Minibinder design against a Mucilaginibacter DUF3347 protein

A phenylalanine stands out on the largely helical binding site of this target, a DUF3347 domain-containing protein from Mucilaginibacter. All structures here are models, and each outcome reflects a computed assessment of the interface, with no affinity measured.

Target sequence: MKLVKIILFLTIISAGTGMAKAQQRGLDYAITTVIRDYFEVKNALTAGNANLVKNKAGKMIWDLNNVPTKDMNSLQHTAWFSYLSRLQLPARSISEQSAIANQRKQFSALSNTLYNTLKDMKANSMVIYRQYSAASDSYWLNDGPAVRNPYYGIADKKMGREGVTKDILPAISVKK

Starting binder, 63 residues: MSDAEFLALMARNMLRQYRQYIREAKSEEERKFWKKMAKQYRKHMKKVIREQEREEEREREEQ

The predicted pose of the binder on its target:
Amino acid sequence: MKLVKIILFLTIISAGTGMAKAQQRGLDYAITTVIRDYFEVKNALTAGNANLVKNKAGKMIWDLNNVPTKDMNSLQHTAWFSYLSRLQLPARSISEQSAIANQRKQFSALSNTLYNTLKDMKANSMVIYRQYSAASDSYWLNDGPAVRNPYYGIADKKMGREGVTKDILPAISVKK
Amino acid sequence: MSDAEFLALMARNMLRQYRQYIREAKSEEERKFWKKMAKQYRKHMKKVIREQEREEEREREEQ
């Protein structure tokens, strides 16, 4: 019984290798788009531009809804199932707030959930830095080591650079 | 719309995807997999939406 299931599983993977690679590329593009939307929200928070934050959070919700679940393997499907509503709710809350302070209140939850989603799905095609501000007790993500604190923003010359890298999630790539 | 109604709309989108995969499944094993995923997701989201509805009712009563 167990041996037959293992053999069948391996056979299915082998038979679909070319198609699975093409489907994985479509999923990789969709996840990368969501990550880029997230960075645009983060960068708008850093700039203190509440209207742009609303716009970019709305785009993130749209792109979250368009991630192709058929292209996910079993582990990725389980992770997506577990996290999706916890991405959608804070993104929606951010998109509906007019005041930058209220937008920032939801951003740490969005950041941590996205980090865990990418880690569990093994889906980030770029390096992800999870950064932390003790002053705001809040997290955010970046694609490099530079520290630009989105909770204080560039208007605060001192606190806008406050933070440290806590975690690094290596890029996941398809081997040739 | 409320947060609970938003979550219900999002769940409909994902359930629509599962129903399509069930219809398009090429084997009994694949069809059973998608049926299982749809069932588990529906049960999970029913709980999530109920919890969100309860939170929203508490907020209204605090006004």
């Amino acid at each position: 019984m167990k041996l037959v299931k293992i053999i069948l599983f391996l056979t299915i993977i082998s038979a679909g290798t070319g198609m699975a690679k093409a489907q994985q590329r479509g999923l990789d593009y969709a996840i990368t788009t969501v990550i880029r939307d997230y960075f645009e929200v983060k960068n708008a928070l850093t700039a203190g531009n509440a209207n742009l934050v609303k716009n970019k959070a709305g785009k993130m919700i749209w792109d979250l809804n368009n991630v192709p679940t058929k292209d996910m393997n079993s582990l990725q499907h389980t992770a997506w199932f577990s996290y999706l509503s916890r991405l959608q709710l804070p993104a929606r809350s951010i998109s509906e707030q007019s005041a930058i302070a209220n937008q920032r209140k939801q951003f740490s939850a969005l950041s941590n959930t996205l980090y865990n989603t990418l880690k569990d799905m093994k889906a980030n095609s770029m390096v992800i830095y999870r950064q932390y501000s003790a002053a705001s007790d809040s997290y955010w993500l970046n694609d490099g080591p530079a520290v630009r604190n989105p909770y204080y923003g560039i208007a605060d010359k001192k606190m806008g650079r406050e933070g440290v890298t806590k975690d690094i999630l290596p890029a996941i790539s398809v081997k040739k | 719309m409320s947060d609970a109604e938003f979550l219900a709309l999002m769940a409909r989108n994902m359930l629509r995807q599962y129903r399509q995969y069930i219809r398009e499944a090429k084997s009994e094993e694949e069809r059973k997999f998608w049926k299982k995923m749809a069932k588990q997701y529906r049960k999970h989201m029913k709980k999530v939406i109920r919890e969100q509805e309860r939170e929203e009712e508490r907020e209204r009563e605090e006004q």

That phenylalanine, target F81, initially met Y41 and H44 of the binder's second helix, while binder Y18, W34 and M37 gathered around target H77. The binder's first helix ran from target L89 and R92, near binder D3 and F6, to target T69 and K70, beside binder Y21. All edits were made in the binder.

Mutant 1. M37→W ranked better than the starting design and became the running best. The methionine, in the second helix, had rested against target H77 alone. Tryptophan kept that contact and also reached target T78 and F81, suggesting that its broad ring covered surface the thinner side chain had left open.

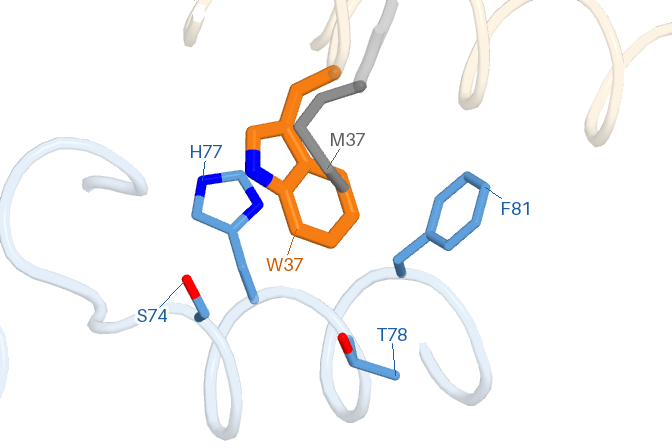
M37→W beside target S74, H77, T78 and F81, with the old side chain gray, the new one orange and target residues blue. In every panel, a dashed line is a polar contact in that particular model; some don't hold up in repeat predictions, and the text doesn't count them.

Mutant 2. W37→F was computed to be unfavorable, so tryptophan stayed. Phenylalanine still met target H77 and F81 but lost T78, while binder M14 gained a contact with target L84. The reach of the larger indole ring probably mattered, beyond its being aromatic.

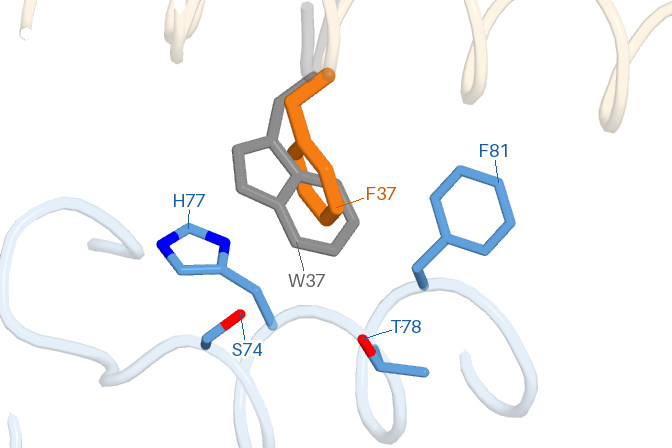
W37→F with target S74, H77, T78 and F81.

Mutant 3. With F6→D/H44→D, predicted affinity fell steeply. Binder F6 had lain against target I61, Q88 and R92, and binder H44 against target F81. The mutant could not be placed reliably, leaving its contacts unknown. Short, charged aspartates are plausible misfits where rings had covered nonpolar surface, but neither edit was tested alone.

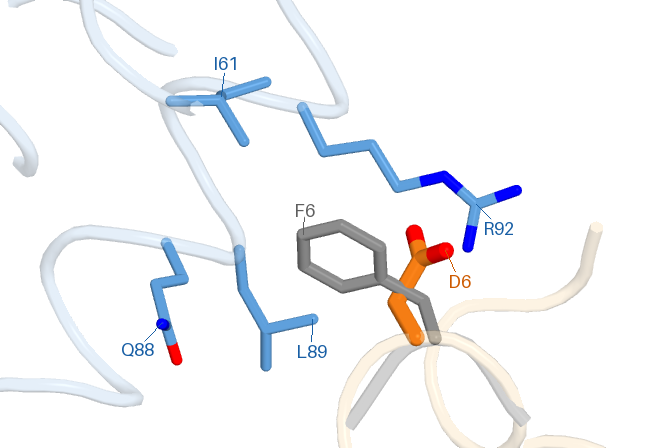
F6→D laid onto the earlier pose, with target I61, Q88, L89 and R92.

Mutant 4. N13→D/Y41→V/H44→Q ranked far worse than the running best. Binder N13 had hydrogen-bonded to the backbone of target N65, while binder Y41 and H44 both contacted target F81. No dependable model of the new complex emerged. Losing the amide donor at position 13, or either ring beside target F81, could have contributed.

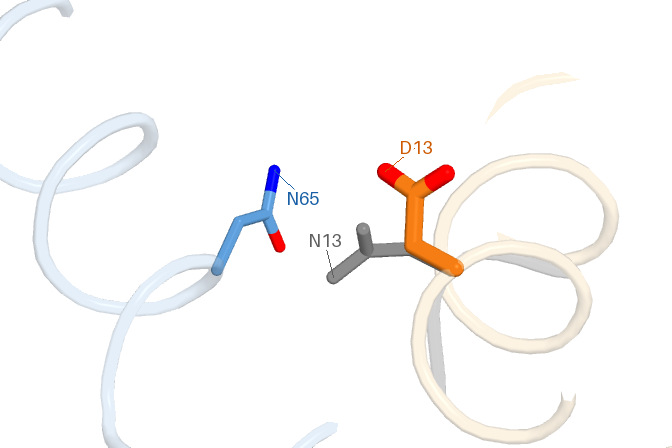
N13→D near target N65, superimposed on the earlier pose.

Mutant 5. Y21→W was expected to hurt binding and was dropped. The tyrosine, late in the first helix, had contacted target T69 and K70 and hydrogen-bonded to the K70 backbone. Tryptophan retained only the packing against K70, and binder S2, F6 and N13 also lost contacts. The bulkier ring apparently could not reproduce the geometry of the tyrosine and its hydroxyl.

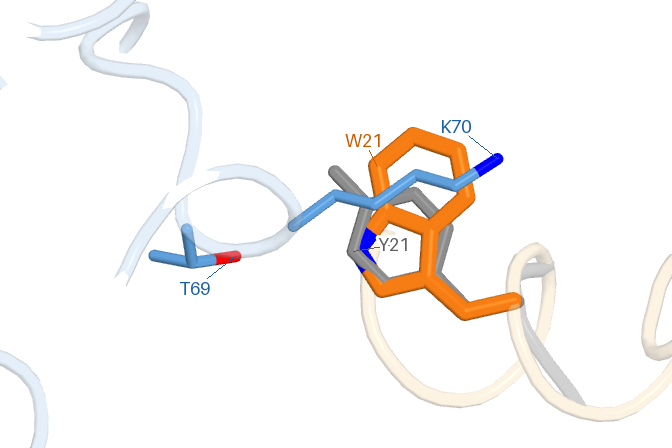
Y21→W beside target T69 and K70, with the old binder laid onto the new pose.

Mutant 6. Predicted affinity rose with M10→N/Q17→K/Q40→I, and all three edits entered the running best. Binder N10 stayed against target Q88 but gave up the methionine's contact with N65. Binder K17 hydrogen-bonded to the backbone of target N65, replacing the glutamine's bonds to T69. Binder I40 met target F81 as glutamine had, offering a nonpolar surface that may suit the ring better. Elsewhere, binder Y18 gained contacts with target T69 and F81. The improvement could not be assigned to any one edit.

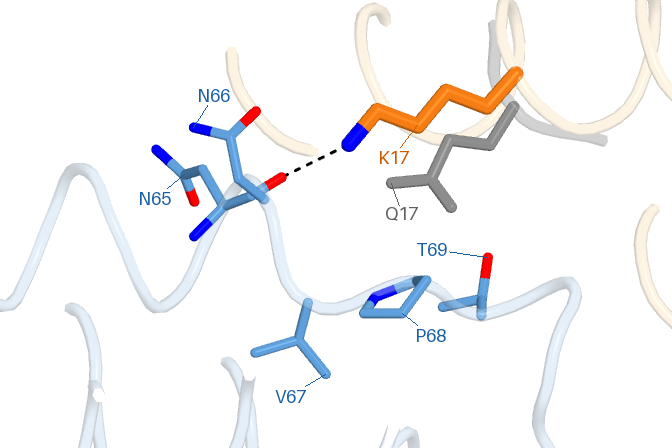
Q17→K alongside target N65, N66, V67, P68 and T69.

Mutant 7. Y41→T was predicted to be very harmful. The tyrosine in the second helix had leaned on target F81, which threonine only grazed. Binder M14 and Y18 also lost their contacts with target T69, although binder N10 gained a hydrogen bond to target Q88. A small, branched side chain seemed too short to replace the ring, and may also have suited the helix less well.

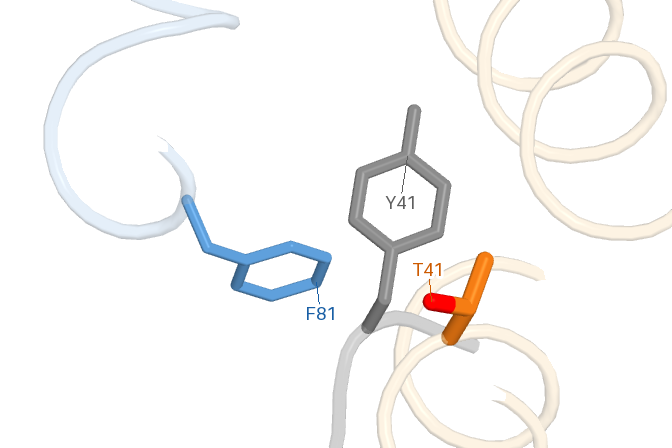
Y41→T opposite target F81.

Mutant 8. M1→V/S2→D/Y21→R was computed to be strongly unfavorable. In the binder's opening loop, M1 had bonded to target R92 through its backbone and S2 had only brushed it. Binder Y21 had hydrogen-bonded to target T69 and the K70 backbone. Replacing that ring with a flexible positive charge near a lysine is a plausible cause, but the edits came together and the mutant's placement was uncertain.

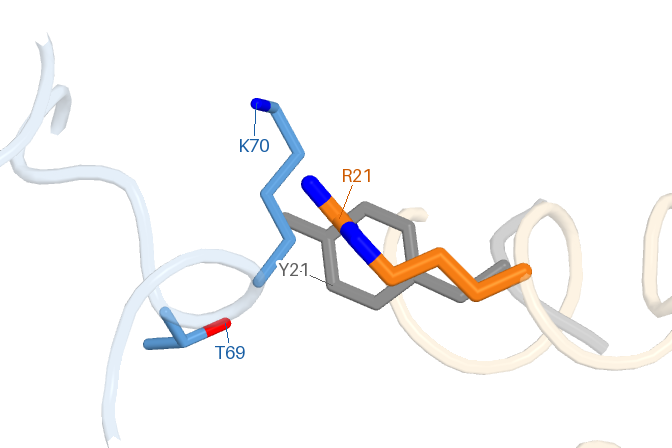
Y21→R with target T69 and K70.

Mutant 9. S2→T was predicted to be harmless, ranking about level with the running best, which kept its serine. Both residues made only glancing contact with target R92, so the extra methyl group on this loop probably had little to interact with.

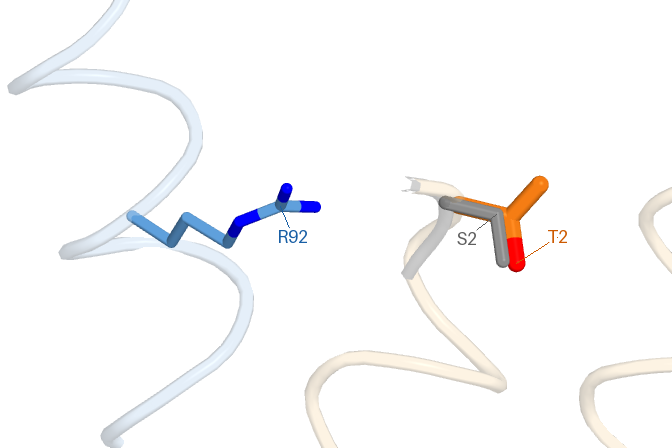
S2→T next to target R92.

Mutant 10. Y21→A sent predicted affinity sharply down. Alanine made no lasting contact with the target, giving up the tyrosine's hydrogen bonds to target T69 and the K70 backbone, as well as its packing against K70. Binder Y18 also lost contact with target T69 and F81, and binder W34 with target H77. This single edit suggested that the tyrosine both engaged the target and helped position the binder's neighboring rings.

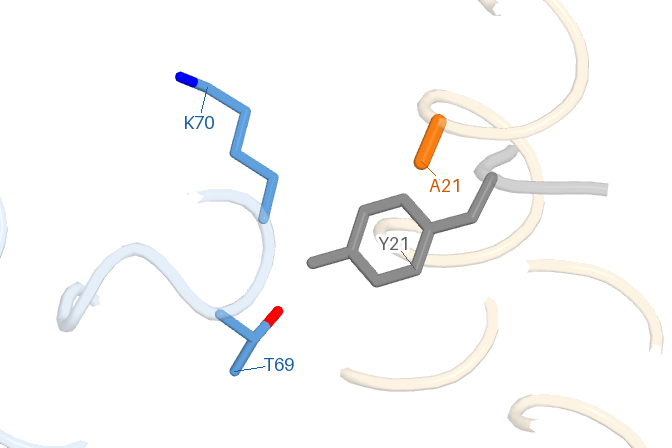
Y21→A facing target T69 and K70.

Mutant 11. S2→W/D3→E/H44→T ranked far worse. Binder D3 had contacted target L89 and formed a salt bridge with R92, binder S2 had skimmed that arginine, and binder H44 had hydrogen-bonded to the backbone of target F81. Glutamate preserved the charge at position 3, but without a trustworthy model, the effects of its length, the bulky tryptophan and the missing histidine could not be separated.

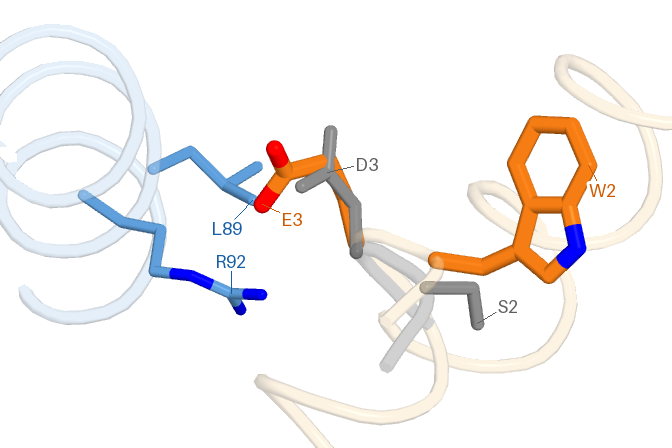
D3→E and S2→W near target L89 and R92.

Mutant 12. N10→G/M14→K/V48→F was expected to hurt binding badly. Glycine lost the asparagine's contact with target Q88. Where binder M14 had rested on target T69, lysine only skirted N65, V67, T69 and L84. Binder V48 had lightly touched target S85, whereas phenylalanine found no stable partner. Binder K17 and Y21 lost hydrogen bonding as well. Glycine may have loosened the first helix, and a charge may have fitted poorly in the partly nonpolar surroundings of position 14.

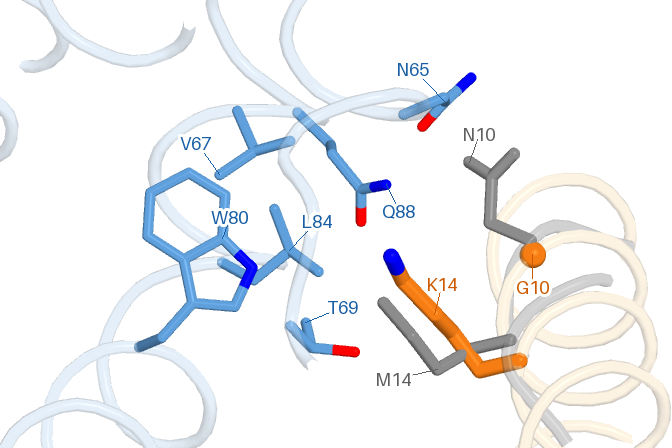
M14→K and N10→G with target N65, V67, T69, W80, L84 and Q88.

Mutant 13. Predicted affinity fell a long way with F6→S/L7→M. Early in the first helix, binder F6 had spanned target Q88, L89 and R92, while binder L7 sat against target S85 and L89. The new arrangement was too uncertain to read. Small, polar serine seems the likelier cause, since methionine remains hydrophobic, but this pair did not isolate it.

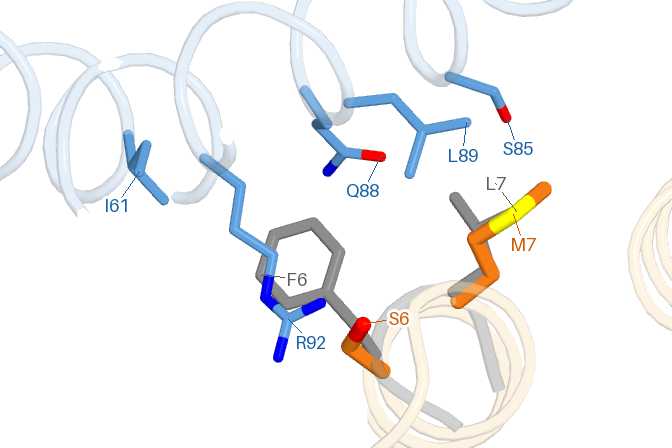
F6→S and L7→M laid onto the earlier pose, with target I61, S85, Q88, L89 and R92.

Mutant 14. D3→N/R19→A/F33→S ranked about the same as the running best and was not carried forward. Binder N3 kept the contact with target L89 and replaced the salt bridge to R92 with a hydrogen bond. Neither residue at position 19 engaged the target steadily, and binder S33 lost only a faint contact with target S74. A few contacts shifted elsewhere. The negative charge at position 3 appeared dispensable, although opposing effects could have cancelled.

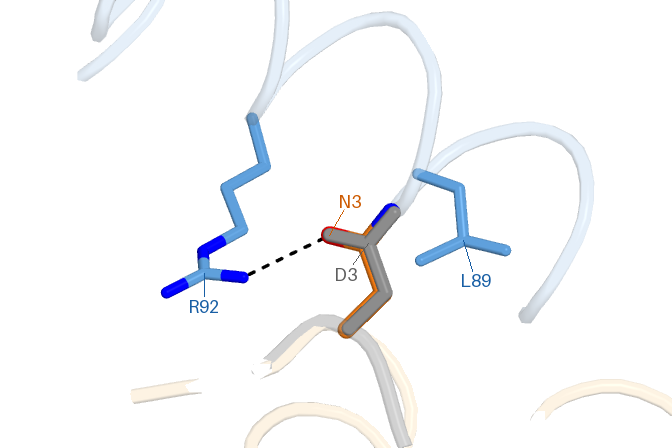
D3→N beside target L89 and R92.

Mutant 15. D3→N/M14→L was computed to be favorable and became the running best. Binder N3 again met target L89 and hydrogen-bonded to R92. Leucine exchanged the methionine's packing against target T69 for light contacts with T69, F81 and L84. Binder F6 regained target I61, while binder I40 lost target F81. Comparison with mutant 14 pointed tentatively to the leucine, which is hydrophobic and less flexible than methionine, but the contacts did not clearly explain the gain.

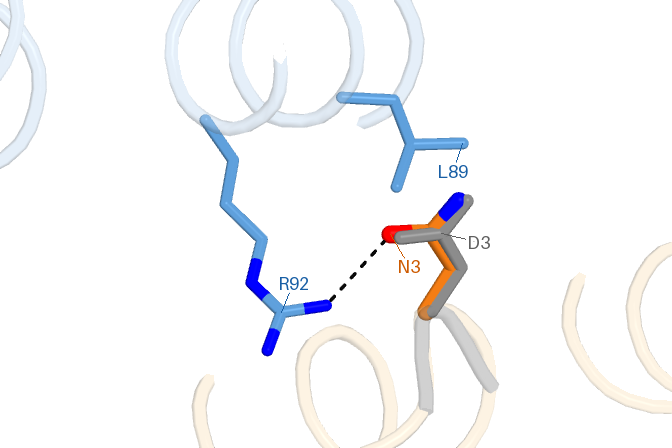
D3→N in this mutant, with target L89 and R92.

Mutant 16. M1→I/N3→T/F6→I was predicted to be severely harmful. Binder M1, N3 and F6 had all engaged target R92, with the phenylalanine also covering target I61, Q88 and L89. No reliable binding geometry was found. Isoleucine may have lacked the flat ring's reach, and the beta-branched residues at positions 3 and 6 may have disturbed the start of the helix.

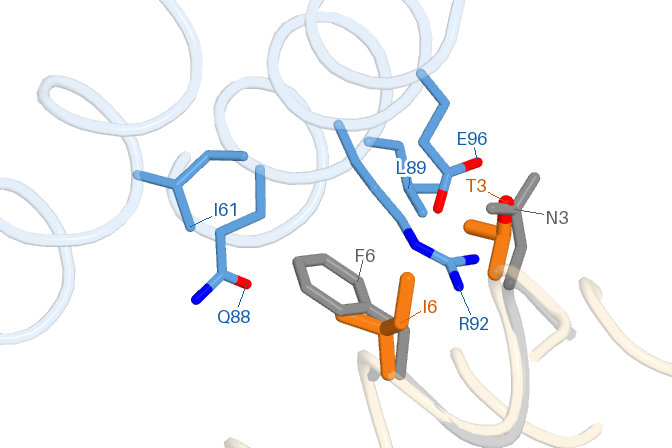
F6→I and N3→T superimposed on the earlier pose, with target I61, Q88, L89, R92 and E96.

Mutant 17. S2→Q/Y21→A ranked far worse than the running best. Position 2 lost its backbone hydrogen bond to target R92, and alanine again gave up the tyrosine's interactions with target T69 and K70. As in mutant 10, binder Y18 parted from target T69 and binder W34 from target H77, so removing the tyrosine was probably enough to account for the result.

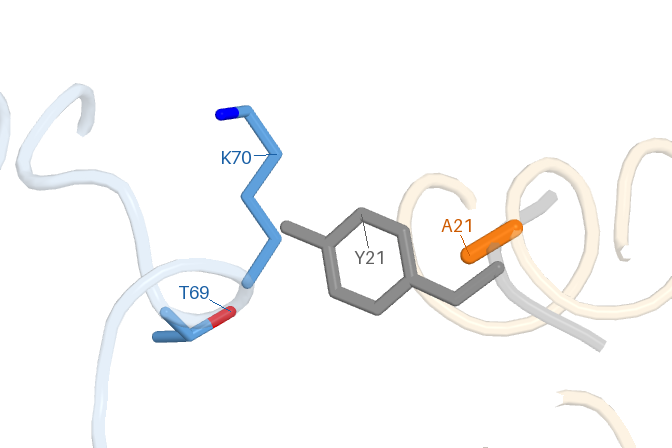
Y21→A in this mutant, beside target T69 and K70.

Mutant 18. L7→E/E24→Q/Q52→K was computed to be highly unfavorable. Binder L7 had nestled against target S85 and L89, whereas binder E24 and Q52 had only marginal contacts, with target K70 and L89 respectively. The mutant's position on the target was unresolved. Putting a carboxylate against the target's leucine is a reasonable explanation, though it was not tested separately.

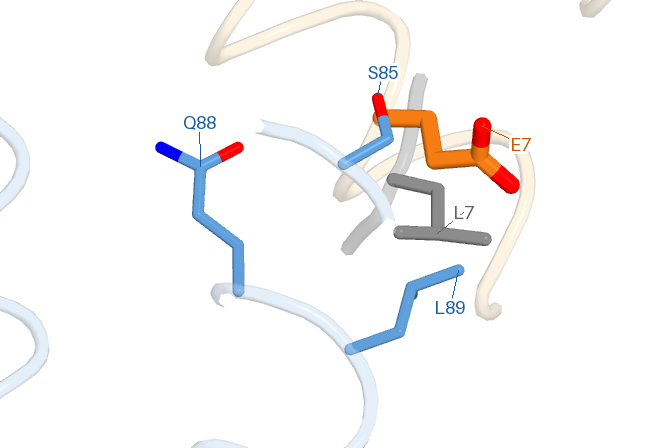
L7→E laid onto the earlier pose, with target S85, Q88 and L89.

The best design overall was mutant 15, which carried D3→N/M10→N/M14→L/Q17→K/M37→W/Q40→I relative to the start. It ranked far better than the starting binder, and its interface was predicted with confidence.

Final sequence: MSNAEFLALNARNLLRKYRQYIREAKSEEERKFWKKWAKIYRKHMKKVIREQEREEEREREEQ

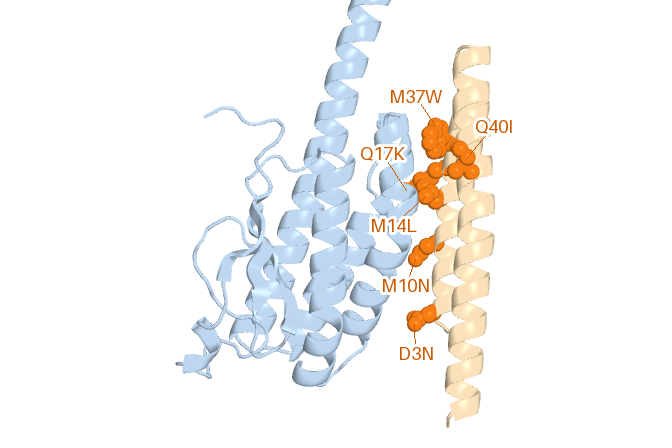
The final complex, with the target pale blue, the binder pale orange and side chains that differ from the start as orange spheres.

Against this target, the predictions favored large aromatic side chains around target H77 and F81. Tryptophan at binder position 37 outranked methionine and phenylalanine, and tyrosine at 41 far outranked threonine. Binder Y18 and W34 belonged to the same cluster but were never edited. At target T69 and K70, the preferred partner was tyrosine at binder position 21, which combined a ring with hydrogen bonding that neither tryptophan nor alanine reproduced.

Around target Q88, L89 and R92, the predictions favored keeping binder F6 and L7, with asparagine or aspartate at position 3 to meet the arginine. They also favored an uncharged, hydrophobic residue at binder position 14 and keeping histidine at 44, and they accommodated N10, K17 and I40. These preferences were less certain because they came from combined edits. The changes to avoid, on this computed evidence, were shrinking the binder's rings at 6, 21, 37 and 41, and putting charges at its hydrophobic positions 6, 7 and 14.